# A nanobody interface with a Vibrionaceae Crp-type protein

The starting design is a nanobody set against the helices and loops of its target, an HTH crp-type domain-containing protein from Vibrionaceae.

Target: MLKNEFRVAKLLLLVSRLNGMPNELNPILYTQDKLAHLSRCTRQTLSRSLQQLAKEGMIEIGYRRIDIINERKLNTFISEGLAR

Starting nanobody: EVQLLESGGGEVQPGGSLRLSCAASGSTFDLDVSSWYRQAPGKQREWVSTIILGEEPRYAESVKGRFTISRDNAKNTLYLQMSSLRAEDTAVYYCARLFLDESRGGDIDLYWGQGTLVTVKP

The two are predicted to dock like this:
């Protein structure tokens, strides 16, 4: 169950880096359907994972975009998931 | 085991063209996110282009209008068509692709090829 949140978090970080300069976090402009597909989960599961990451202050969910607002916290969250 | 194999690099005159390929072998699953990067000697790795299936390709401003990224789904191969090449395009070009590793609990990771050298001679 918690593995979906780690996978979604890692997807967001990787996609944000693949879309521009390596040292920048780019806005994530993909639909939740696309993100669910890329993370191999249902749209409902993706939405729940995104809401949790937003609640934790790691991302901000906007109209047709997602922004990473605390990269350090997101990286720590991903690292803790990998250690499990 | 997934491996990315880049090819198509070489020496070319200014104004020339090359087509780079990045084939995935051993893949049981491939994500729809693929990119090209390049690194010139003594410089940081630089983003070139990204394609996500179902979305318009994106390009770095320095290559827009000269480079075209594409994908052949049947061959699971990523391409970079380069035209109007300039001396400043000389670099090692790397493909990067997202891969979901089902054998490791569905972990998502970024896979890099070993690179292919493009030299645009003066």
């Amino acid at each position: 169950m918690l593995k979906n949140e780690f996978r979604v978090a890692k997807l967001l970080l990787l996609v944000s880096r693949l879309n521009g300069m390596p040292n920048e976090l780019n806005p994530i402009l993909y639909t939740q359907d696309k993100l669910a597909h890329l993370s191999r989960c249902t749209r409902q599961t993706l939405s729940r994972s995104l809401q949790q990451l937003a609640k934790e202050g790691m991302i901000e969910i906007g109209y047709r975009r997602i922004d990473i607002i605390n990269e350090r916290k997101l990286n720590t969250f991903i690292s803790e998931g990998l250690a499990r | 085991e997934v491996q990315l194999l880049e090819s198509g690099g070489g020496e070319v005159q200014p104004g020339g063209s090359l087509r780079l390929s990045c084939a995935a072998s051993g893949s049981t699953f491939d994500l729809d996110v693929s990119s090209w990067y390049r690194q010139a000697p003594g410089k940081q790795r630089e983003w070139v282009s990204t394609i996500i299936l179902g979305e318009e390709p994106r390009y770095a401003e320095s290559v827009k209008g000269r480079f075209t990224i594409s994908r052949d789904n049947a061959k699971n191969t990523l391409y970079l068509q380069m035209s109007s090449l300039r001396a400043e395009d000389t670099a090692v070009y790397y493909c990067a692709r997202l891969f979901l590793d089902e054998s490791r609990g569905g972990d998502i990771d970024l896979y890099w090829g070993q690179g292919t050298l493009v030299t645009v001679k003066p």

The binder's CDR1, CDR2 and framework surround target Leu18 and Asn19. CDR2 also meets target Tyr30 and Lys34, while CDR3 reaches target Arg7, Lys10, Leu14 and Arg40. Numbering is sequential along each chain and follows no antibody scheme.

All structures and binding effects here come from computer predictions, with nothing measured. Each mutant of the binder is compared with the reference, the best design so far.

## The CDR loops and the target's basic residues

What happens when Ile52→Asn, against target Tyr30 and Lys34, is combined with Ala96→Phe, at the fringe of target Leu18? The mutant scores far below the starting design. It cannot be placed reliably on the target, so contacts offer no explanation, and neither mutation can be singled out.

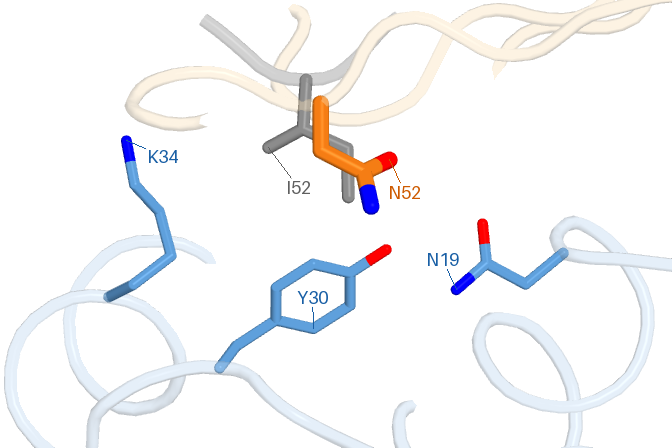
Ile52→Asn, overlaid on the earlier design's pose, with the old side chain gray, the new one orange, and target Asn19, Tyr30 and Lys34 blue. The close-ups each come from a single predicted structure, whose polar contacts are dashed; the text goes by what most predictions agree on, which may be fewer bonds.

How does the binder respond to Leu31→Val, which replaces a residue grazing target Leu38, plus Asp107→Met, at a salt bridge with target Lys10? Predicted affinity increases, and this mutant becomes the reference. Val31 rests against target Leu38, while Met107 lies against target Leu2, Lys10 and Leu82. Added nonpolar contact may outweigh the salt bridge, though each mutation's share is unknown.

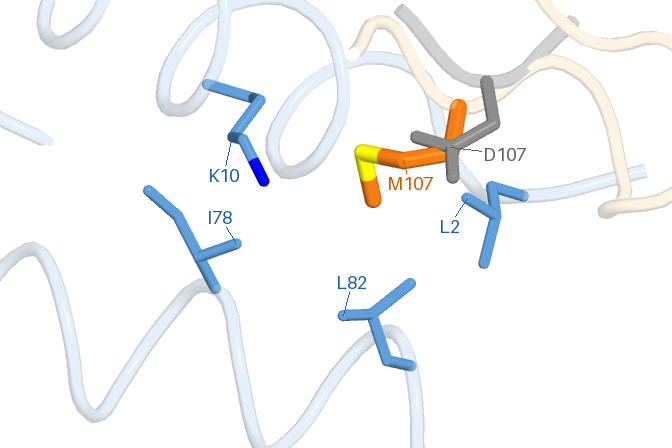
Asp107→Met with target Leu2, Lys10, Ile78 and Leu82.

What does Leu110→Ser do where the leucine contacts target Leu14 and Leu18? Predicted affinity is essentially unchanged, and the reference stays. Serine only brushes the two leucines, suggesting that this packing is dispensable.

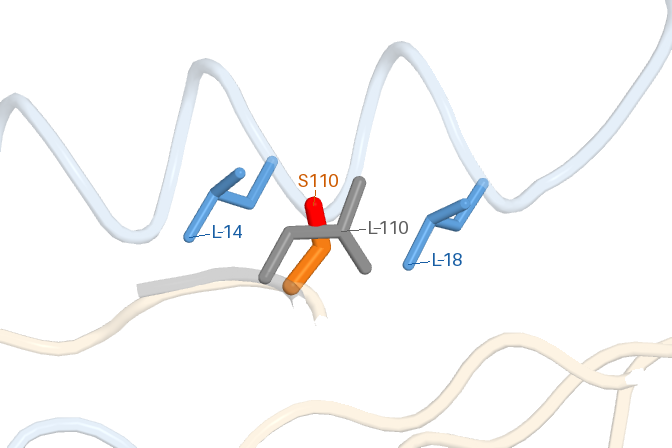
Leu110→Ser with target Leu14 and Leu18.

What about Gly106→Asp, where glycine lightly touches target Met1, Leu2 and Arg7? The mutant scores about level with the reference and is not kept. Aspartate merely grazes target Arg7, so its charge probably finds little use.

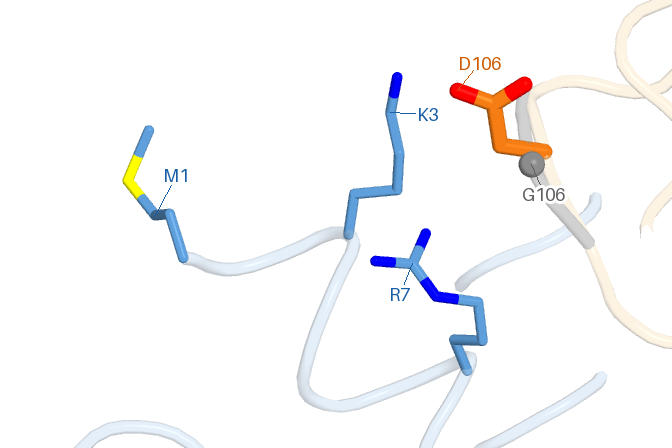
Gly106→Asp with target Met1, Lys3 and Arg7.

How does Leu100→Tyr fare at a position lying against target Arg40? It is predicted to bind far better and becomes the reference. Tyrosine keeps that contact and hydrogen-bonds to the backbone of target Leu38, while the backbones of binder Gly105 and Gly106 gain hydrogen bonds to target Arg7. A flat ring with a polar tip seems to suit this site and may help position the loop.

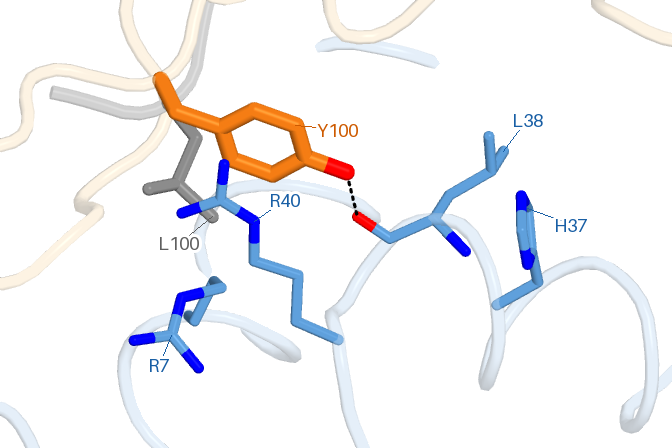
Leu100→Tyr with target Arg7, His37, Leu38 and Arg40.

## The patch around target Leu18

What follows from Leu98→Val, where the leucine spans target Leu14 and Leu18? Predicted affinity decreases sharply. Valine retains only the Leu14 contact, and hydrogen bonds to target Asn19 and Lys10 disappear elsewhere. The shorter side chain probably cannot fill the same space.

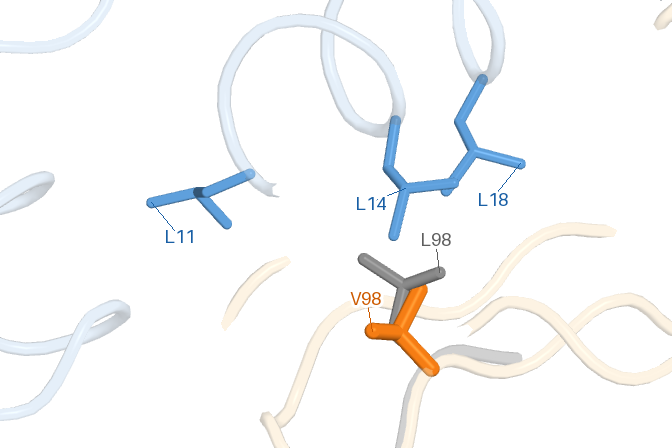
Leu98→Val with target Leu11, Leu14 and Leu18.

What is the effect of Ser35→Phe, where serine hydrogen-bonds to the backbone of target Leu18? The mutant scores above the reference and replaces it. The ring covers target Leu18 and Asn19, and neighboring hydrogen bonds shift: binder Tyr37 now bonds to the target's Leu18 backbone, and binder Thr50 to target Asn19. Broader packing plausibly repays the loss of serine's bond.

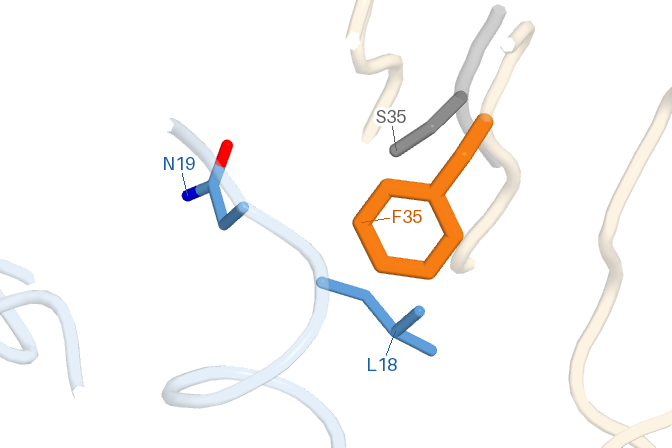
Ser35→Phe with target Leu18 and Asn19.

## CDR3 and the surroundings of target Asn19

How does Tyr100→Trp compare, given that tyrosine bonds to the target's Leu38 backbone and lies against its Arg40? It scores far below the reference. Tryptophan contacts target Arg7, Ser39 and Arg40 but lacks that hydrogen bond. The binder's glycine bonds to target Arg7 also vanish, as does a salt bridge from binder Glu102 to target Arg40, suggesting that the larger ring unsettles the loop.

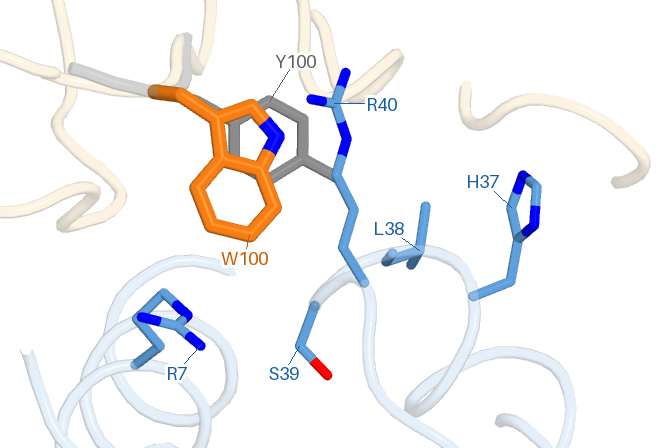
Tyr100→Trp with target Arg7, His37, Leu38, Ser39 and Arg40.

What results from pairing Phe35→Ser, over target Leu18 and Asn19, with Met107→Pro, where methionine now meets target Phe6, Lys10 and Leu82? The mutant is predicted to bind far worse. Serine regains its bond to the target's Leu18 backbone, but proline makes no lasting contact. The earlier comparison at position 35 suggests that serine explains some of the drop, and proline may add to it by removing packing and constraining the loop.

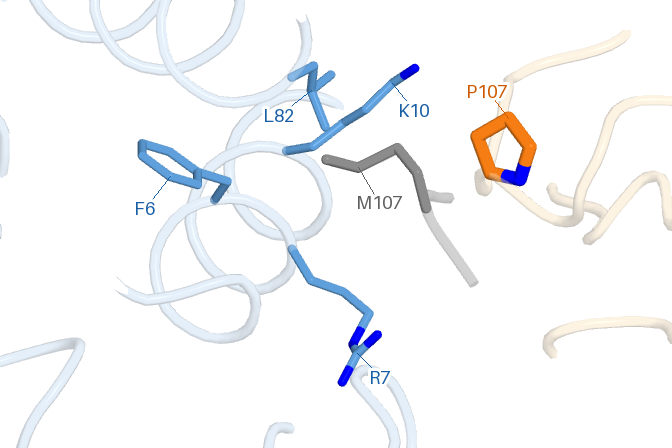
Met107→Pro with target Phe6, Arg7, Lys10 and Leu82.

And Phe35→Tyr, on the same target Leu18 and Asn19, together with Arg58→Gly, where arginine both packs against and hydrogen-bonds to that asparagine? Predicted affinity decreases. Tyrosine keeps only the Leu18 contact, and glycine has no stable partner. A looser hold on target Asn19 is a likely cause, but the two mutations cannot be separated.

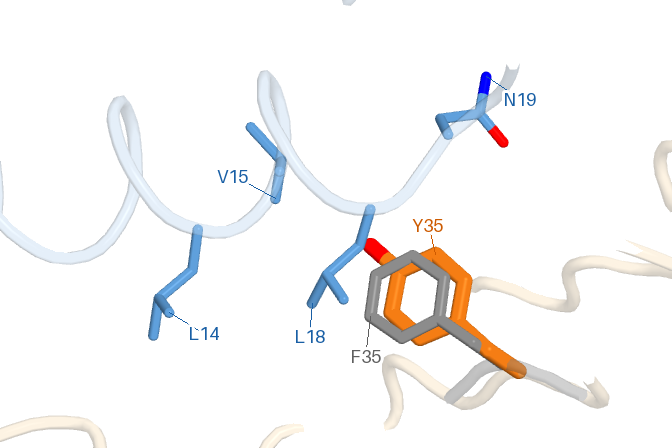
Phe35→Tyr with target Leu14, Val15, Leu18 and Asn19.

What if Tyr100→Trp, at target Leu38 and Arg40, accompanies Met107→Asp, at target Phe6, Lys10 and Leu82? This mutant scores far below the reference. Aspartate restores the salt bridge to target Lys10, while tryptophan again meets target Arg7, Ser39 and Arg40 without tyrosine's hydrogen bond. Tryptophan alone brings a large drop, so the aspartate's contribution is unclear.

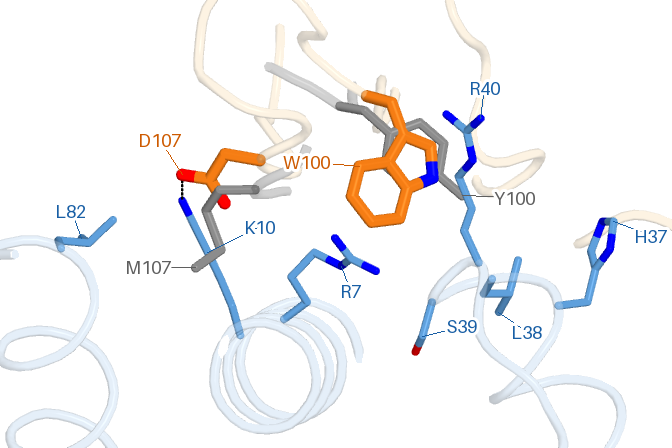
Tyr100→Trp and Met107→Asp with target Arg7, Lys10, His37, Leu38, Ser39, Arg40 and Leu82.

## The CDR1 and CDR2 face

What does Thr50→Leu change where threonine touches and hydrogen-bonds to target Asn19? The mutant is predicted to bind worse. Leucine still touches the asparagine but has no hydroxyl to bond with, and binder Arg58 loses part of its hold there. A small polar side chain appears to suit this amide better.

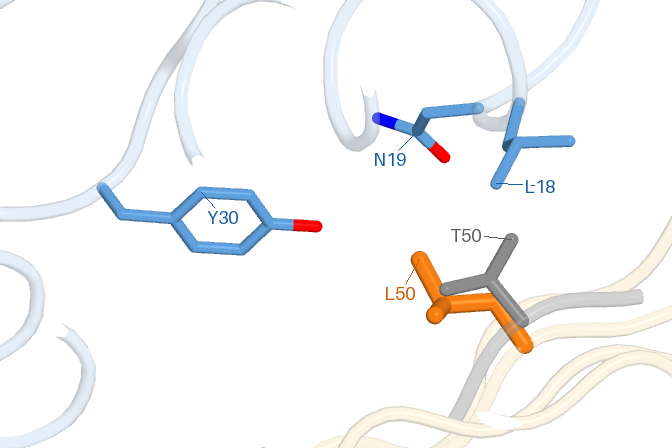
Thr50→Leu with target Leu18, Asn19 and Tyr30.

How does Val33→Phe turn out where valine sits against target Leu38? Predicted affinity decreases greatly. The ring reaches target Val15 and Tyr30 as well as Leu38, but binder Phe35 and Arg58 each lose a contact with target Asn19, and binder Ile108 loses its bond to target Lys10. The extra bulk may push other parts of the interface out of place.

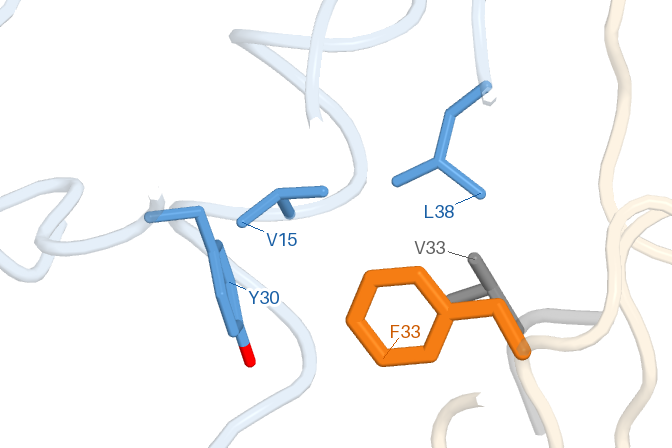
Val33→Phe with target Val15, Tyr30 and Leu38.

What happens when Phe35→Ile replaces the ring over target Leu18 and Asn19? The mutant scores far below the reference. Isoleucine contacts only the leucine, and binder Arg58 loses its hydrogen bonds to target Asn19. Hydrophobicity alone seems insufficient without the ring's shape and reach.

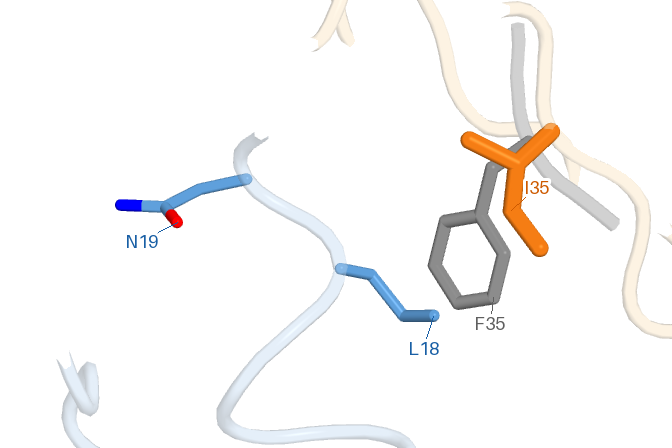
Phe35→Ile with target Leu18 and Asn19.

What comes of Ile52→Leu, against target Tyr30, plus Gly106→Ala, where the backbone bonds to target Arg7? The pair is predicted to bind worse. Leucine contacts target Tyr30, Lys34 and Leu38, while alanine meets target Arg40 in place of the Arg7 bond. That bond may matter more than the added packing, though neither mutation is tested alone.

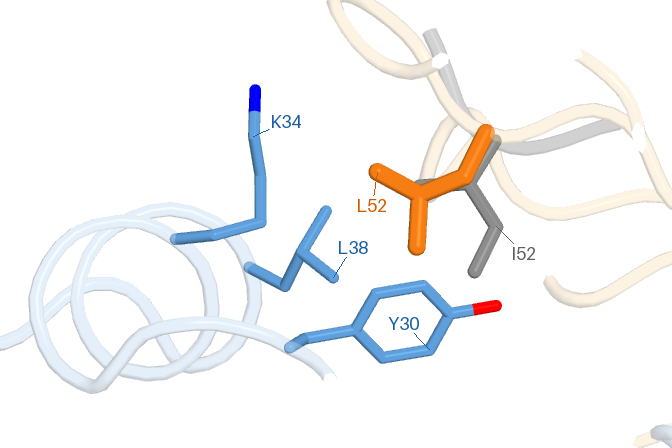
Ile52→Leu with target Tyr30, Lys34 and Leu38.

How does Phe35→Val fare where the ring covers target Leu18 and Asn19? It scores below the reference. Valine reaches only the leucine, and binder Arg58 loses its bond to the target's Asn19 backbone, again suggesting that coverage of this asparagine matters. The contacts do not clearly explain why valine costs less than isoleucine.

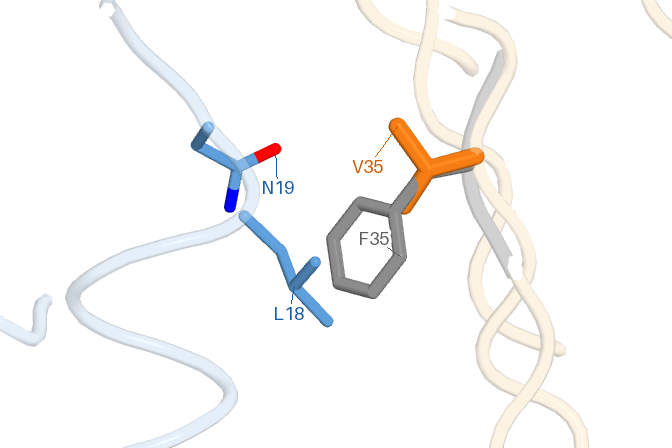
Phe35→Val with target Leu18 and Asn19.

## The whole interface

The best design carries Leu31→Val, Ser35→Phe, Leu100→Tyr and Asp107→Met. It scores far above the starting design, and its interface is predicted with confidence.

Final nanobody: EVQLLESGGGEVQPGGSLRLSCAASGSTFDVDVSFWYRQAPGKQREWVSTIILGEEPRYAESVKGRFTISRDNAKNTLYLQMSSLRAEDTAVYYCARLFYDESRGGMIDLYWGQGTLVTVKP

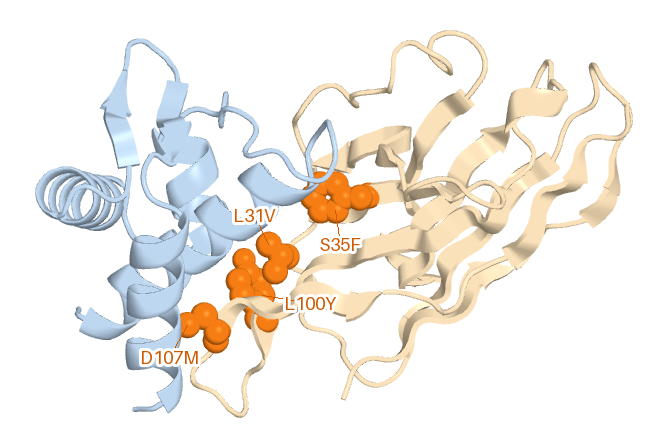
The final complex, with the target pale blue, the binder pale orange and the side chains that differ from the start as orange spheres.

Around target Leu14, Leu18 and Asn19, the predictions favor a binder with phenylalanine at 35, leucine's reach at 98 and a small hydrogen-bonding residue at 50, probably supported by arginine at 58. Near target Leu38 and Arg40, they favor tyrosine at binder position 100, which combines packing with a hydrogen bond to the target backbone. Nonpolar Val31 and Met107 on the binder are favored as a pair, while positions 106 and 110 tolerate aspartate and serine, respectively.

The predictions argue against oversized rings in the binder, such as phenylalanine at 33 or tryptophan at 100, and against valine at 98, leucine at 50 or β-branched residues at 35. Overall, they favor added packing that preserves the hydrogen bonds to target Asn19 and Arg7.